# Designing a minibinder against a Paenibacillus RimI-like enzyme

The target is a Paenibacillus enzyme resembling RimI, the acetylase of ribosomal protein S18. The binding site spreads across several beta strands and their neighboring loops and helices, presenting a mixture of aromatic, acidic and basic side chains.

Target sequence: MEGNLKLRPAAETDWPLVHRLIIEAFREYEGVLVPQSGALRETVASIRETVSGRGGALIAETADGSAALGTALHYVVEKHLYVGRVSVVPAARGQGVGKALMLEMERIAREAGLAEIRVSVRLSLPDNVAFYERLGYEAFDHVFYPDRTDSWYEMRKRLGAALSESD

Starting minibinder, 69 residues: MRNYDDDYKAVVRRREDGSIVIYFEEDYSLYDEDLSENLKEKLNEIFDSEGEDEVVLTVKELRELAEEE

All structures and outcomes here are predictions from a structural model, and none has been measured. Each mutant changes one binder residue and is compared with the baseline, the best design up to that point.

1. What does Y31R do on the binder's third strand? It scores level with the starting design, which remains the baseline. Tyr31 rests against the target's Phe140, whereas arginine gives up that contact and only grazes the target's Glu154. The aromatic pairing seems to contribute little in this pose.

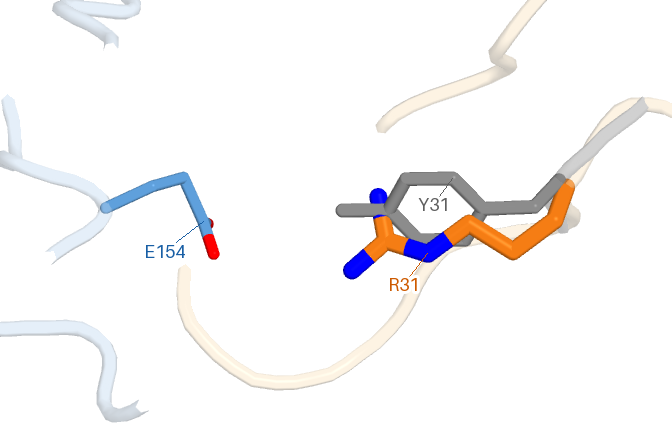
Y31R near target Glu154, with the old binder overlaid on the new pose, the old side chain in gray, the new one in orange and the target residue in blue. Only one of the repeated predictions is pictured each time, with dashes for its possible hydrogen bonds; the text counts only contacts that most of the models share.

2. How does Y23K, on the second strand, fare? It scores far below the baseline. Tyr23 hydrogen-bonds to the target's Asp141 and lies against that residue, Val143 and Trp152. With lysine, the model cannot place the binder reliably. A positive charge might seem a good match for Asp141, but a thin, flexible chain probably cannot replace the ring's broad surface.

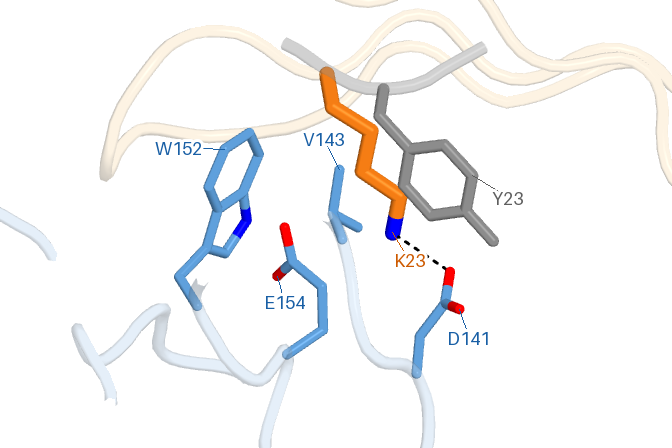
Y23K with target Asp141, Val143, Trp152 and Glu154.

3. What about R13F, on the first strand? It is predicted to weaken binding. Arg13 forms a salt bridge with the target's Asp141 and a hydrogen bond to the backbone of His142. Phenylalanine can supply neither, a likely reason for the decline, although the mutant's pose is too uncertain to interpret.

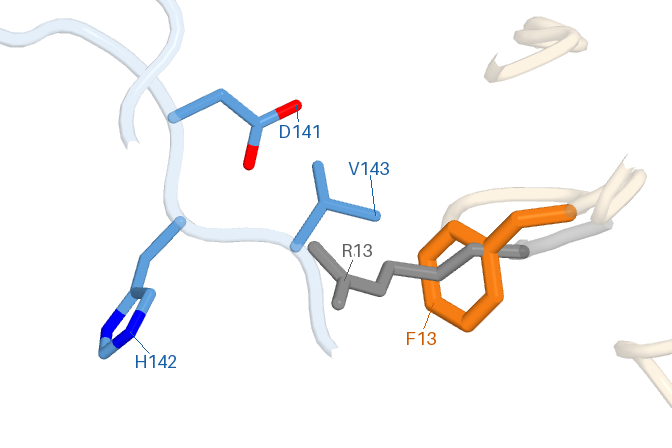
R13F beside Asp141, His142 and Val143 of the target.

4. What happens with V56I, on the fourth strand? The mutant is predicted to bind better and becomes the baseline. Both valine and isoleucine sit against Pro146 in a target loop, while elsewhere binder Glu25 loses contact with the target's Tyr145. No new partner accounts for the gain. Isoleucine keeps the branched shape that suits a strand, and its extra carbon may fit the proline more snugly.

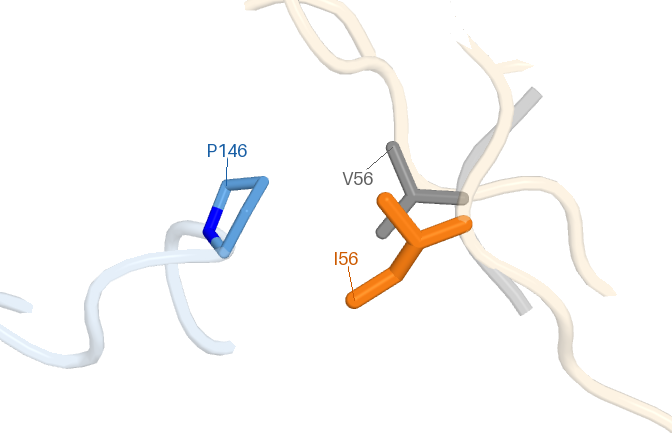
V56I next to target Pro146.

5. How does the loop mutation E33S compare? It is predicted to stabilize the complex and joins V56I in the baseline. Glu33 leans on the target's Glu78 and hydrogen-bonds to its backbone. Serine stays against Glu78, bonding through both its side chain and its own backbone, and removing a negative charge beside another plausibly helps. Elsewhere, binder Arg15 gains a salt bridge with target Asp141 and binder Glu25 regains target Tyr145, while binder Arg2 loses its salt bridge with target Glu42.

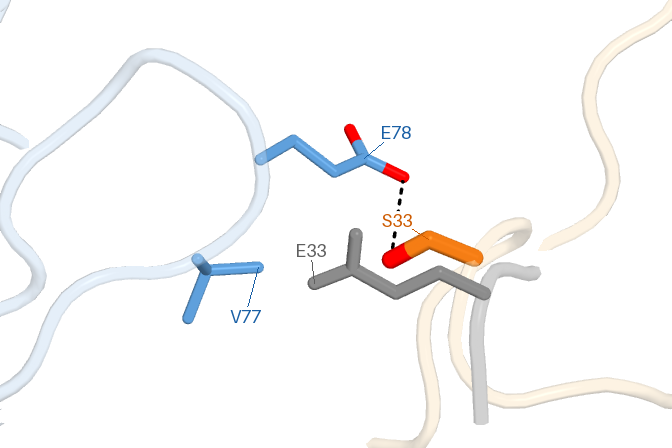
E33S with the target's Val77 and Glu78.

6. What is the effect of E25Q, on the second strand? It scores below the baseline. Glu25 makes a salt bridge with Arg41 on a target helix and nestles against Tyr145. Glutamine only brushes those residues, along with Arg85 and Trp152. Since the two side chains are nearly the same shape, the missing charge is the likely cause.

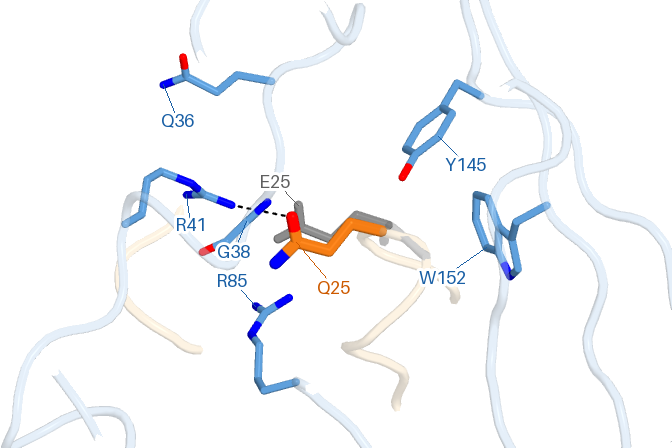
E25Q amid target Gln36, Gly38, Arg41, Arg85, Tyr145 and Trp152.

7. And E25L at the same position? Predicted binding is much weaker. Leucine settles against the target's Tyr145, Pro146 and Trp152, but the salt bridge to Arg41 disappears and the binder shifts. Among the resulting changes, binder Glu26 loses its backbone hydrogen bond to target Ser120 and its contact with Arg122. Hydrophobic contact apparently cannot compensate for the lost charge pair.

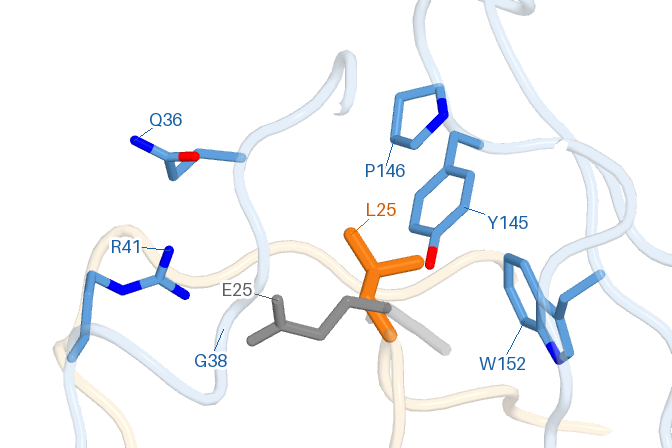
E25L among target Gln36, Gly38, Arg41, Tyr145, Pro146 and Trp152.

8. What does D27G do in the loop after the second strand? It scores above the baseline and is carried forward with V56I and E33S. Asp27 forms a salt bridge with the target's Arg85, while glycine makes only glancing contact with Tyr75, Tyr82 and Ser120. Binder Tyr23 gains packing against target Asp141, and binder Glu26 loses its backbone hydrogen bond to Ser120. These contacts do not readily explain the improvement. Glycine's backbone freedom may let the loop sit more comfortably.

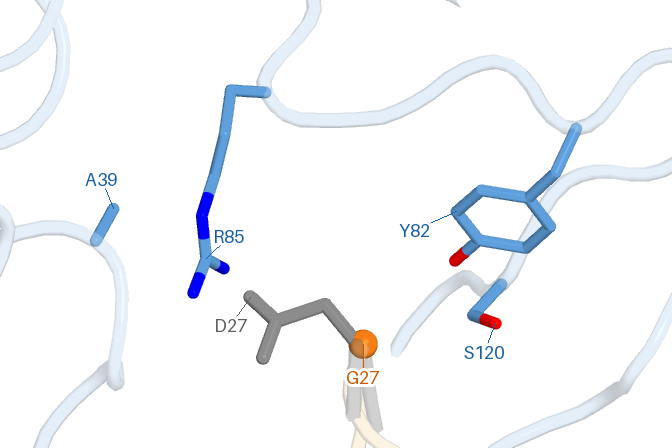
D27G near Ala39, Tyr82, Arg85 and Ser120 of the target.

9. Next door in that loop, how does E26R fare? It is predicted to destabilize the complex severely. Glu26 lies against the target's Ser120, Arg122 and Trp152, and its backbone hydrogen-bonds to Tyr145. Arginine occupies much the same space and bonds to the backbone of Ser120, but it loses the Tyr145 bond and brings positive charge close to the target's Arg85 and Arg122. Repulsion probably contributes to the drop.

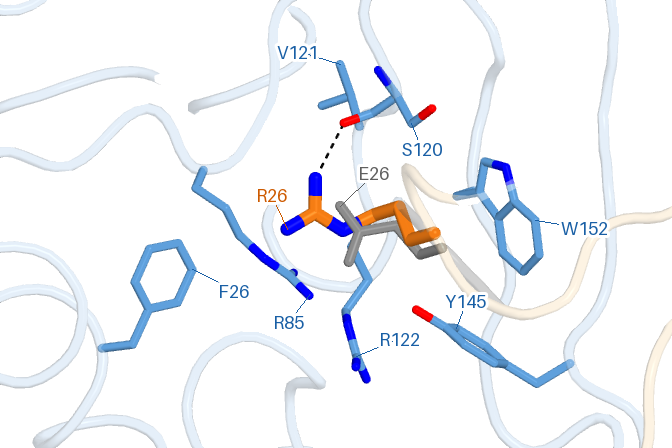
E26R surrounded by target Phe26, Arg85, Ser120, Val121, Arg122, Tyr145 and Trp152.

10. Back on the second strand, what comes of Y23N? The mutant is predicted to bind far worse. In this baseline, Tyr23 covers the target's Asp141, Val143, Trp152 and Glu154 and hydrogen-bonds to Asp141. The shorter asparagine reaches only Val143 and Trp152. Binder Val11, Arg13 and Arg15 also lose contacts with the target strand running from Asp141 to Val143, suggesting that the tyrosine helps seat its neighbors.

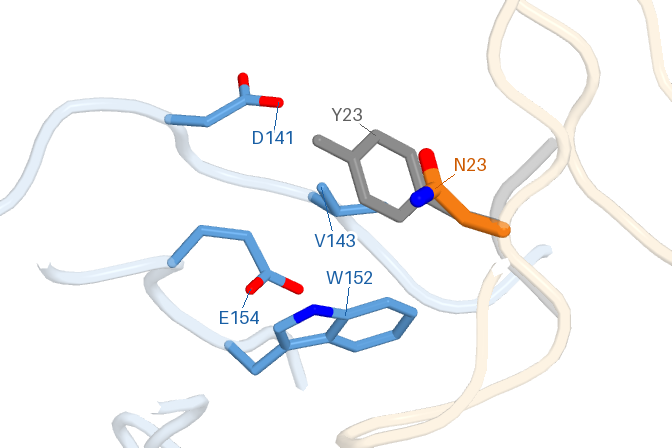
Y23N facing the target's Asp141, Val143, Trp152 and Glu154.

11. What does S33T change in the loop? The score is essentially the same, so serine stays. Threonine still touches the target's Glu78 but lacks serine's hydrogen bonds to it. The earlier gain from E33S may therefore owe more to having a small, uncharged residue here than to those bonds.

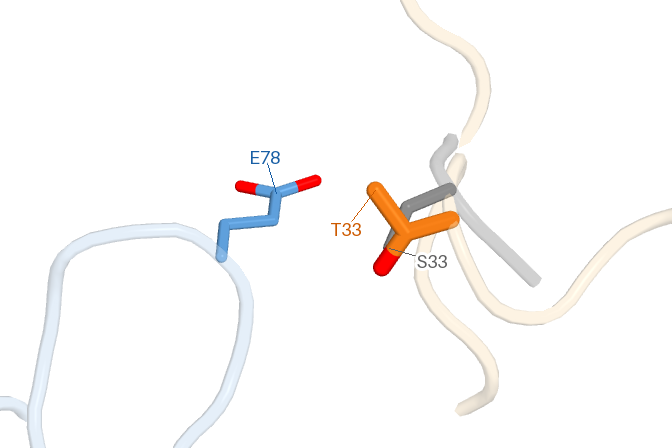
S33T alongside target Glu78.

12. How does R15K, on the first strand, compare? Predicted binding is about the same, and the baseline is kept. Lysine preserves the salt bridge with the target's Asp141 and avoids arginine's close approach to the like-charged Arg118, while binder Tyr23 loses its packing on Asp141. These differences may be minor or may cancel out.

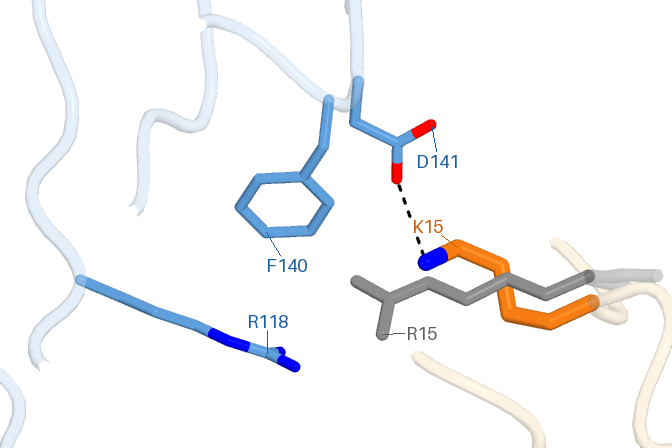
R15K with target Arg118, Phe140 and Asp141.

13. What happens with R13Y, on the same strand? It scores well below the baseline, a large drop. Tyrosine scarcely reaches the target's Asp141, and both the salt bridge and the hydrogen bond to the His142 backbone are gone. Binder Val11 and Tyr23 lose packing on that target strand too. As with phenylalanine, a ring seems a poor substitute for arginine's long reach and charged tip.

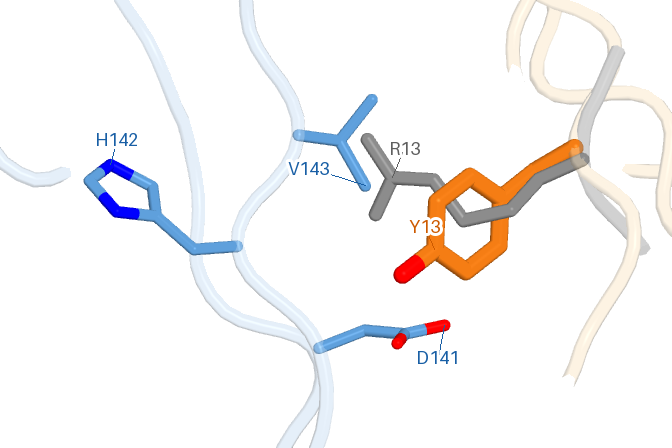
R13Y by the target's Asp141, His142 and Val143.

14. What about Y23W, on the second strand? It is predicted to weaken binding. Tryptophan covers the same target residues as tyrosine (Asp141, Val143, Trp152 and Glu154) but makes no hydrogen bond to Asp141. A new bond from the backbone of binder Met1 to target Glu49 does not offset the decline. The penalty is smaller than for lysine or asparagine, suggesting that the ring does much of the work and the hydroxyl completes the fit.

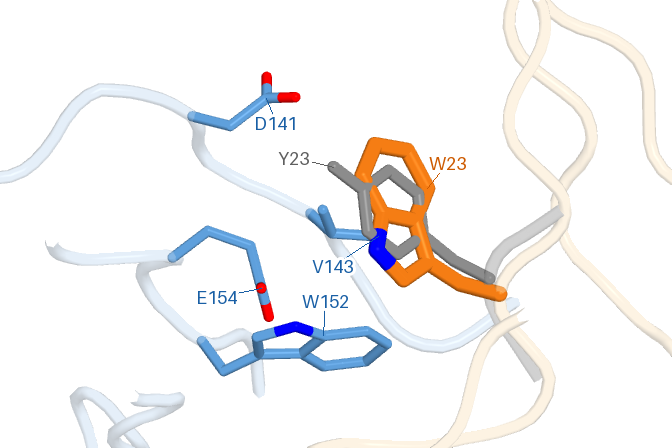
Y23W against target Asp141, Val143, Trp152 and Glu154.

15. How does R15Y fare on the first strand? It scores on a par with the baseline and is not adopted. Tyrosine replaces the salt bridge to the target's Asp141 with a hydrogen bond and packing, while binder Tyr23 loses its own packing on that residue. Unlike position 13, this position seems to have no need for a positive charge.

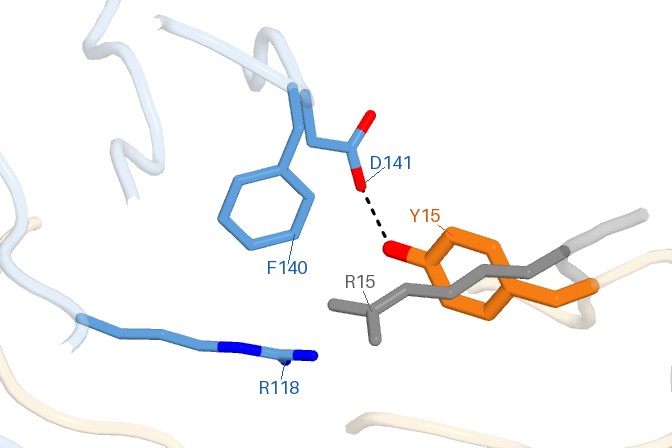
R15Y near Arg118, Phe140 and Asp141 of the target.

16. What is the effect of E26G in the loop? The complex is predicted to be much less stable. Glutamate's contacts with the target's Ser120, Arg122, Tyr145 and Trp152 give way to a backbone hydrogen bond to Tyr75. The binder shifts, its N-terminus bonding to target Glu49 and Ser52 while binder Glu25 loses its salt bridge with target Arg41. Although glycine is favored at position 27, the side chain at 26 appears to hold the pose in place.

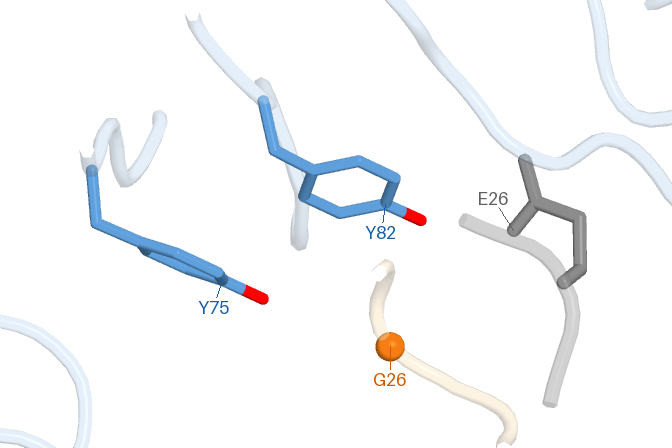
E26G near target Tyr75 and Tyr82, with the old binder overlaid on the new pose.

17. And how does E26L do at that position? It scores far below the baseline. Leucine fits against the target's Ser120, Val121, Arg122 and Trp152, but the backbone hydrogen bond to Tyr145 is lost, and binder Glu25 and Tyr31 lose contact with target Tyr145 and His80, respectively. Filling the space is evidently insufficient. Arginine, glycine and leucine all lack a negative charge, which probably matters so near the target's Arg85 and Arg122.

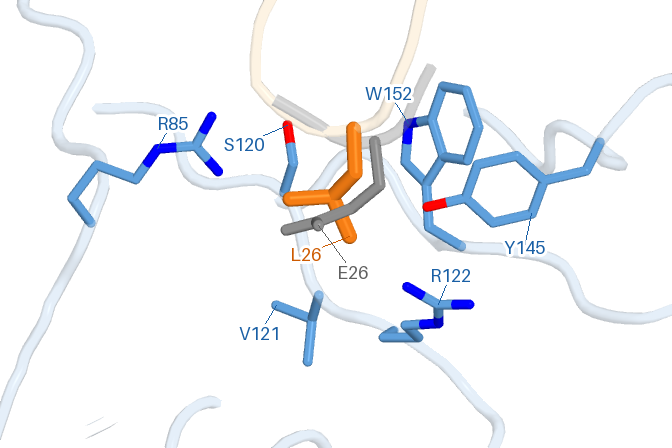
E26L among target Arg85, Ser120, Val121, Arg122, Tyr145 and Trp152.

The best design overall combines V56I, E33S and D27G. It scores far above the starting design, and its interface is modelled with confidence.

Final sequence: MRNYDDDYKAVVRRREDGSIVIYFEEGYSLYDSDLSENLKEKLNEIFDSEGEDEVILTVKELRELAEEE

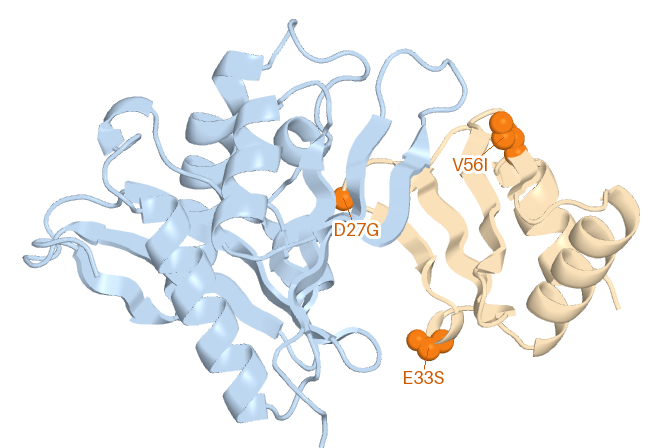
The whole final complex, with the target in pale blue, the binder in pale orange and the side chains that differ from the start as orange spheres.

What does this target want from a binder? The predictions favor an interface carried by binder Arg13, Tyr23, Glu25 and Glu26. Arginine at 13 engages the target's Asp141 and the backbone of His142. Tyrosine at 23 lays a ring over target Val143 and Trp152 while hydrogen-bonding to Asp141. Glutamates at 25 and 26 suit the target's basic patch, the first pairing with Arg41 and the second lying against Arg122.

Around that core, the predictions favor isoleucine at 56 against target Pro146, glycine at 27, and a small neutral residue, serine or threonine, at 33 beside target Glu78. Position 15 accepts lysine or tyrosine, and position 31 tolerates arginine in the starting design. They argue against aromatic rings at 13, losing the ring or hydroxyl at 23, removing the negative charge at 25 or 26, and placing an acid at 33.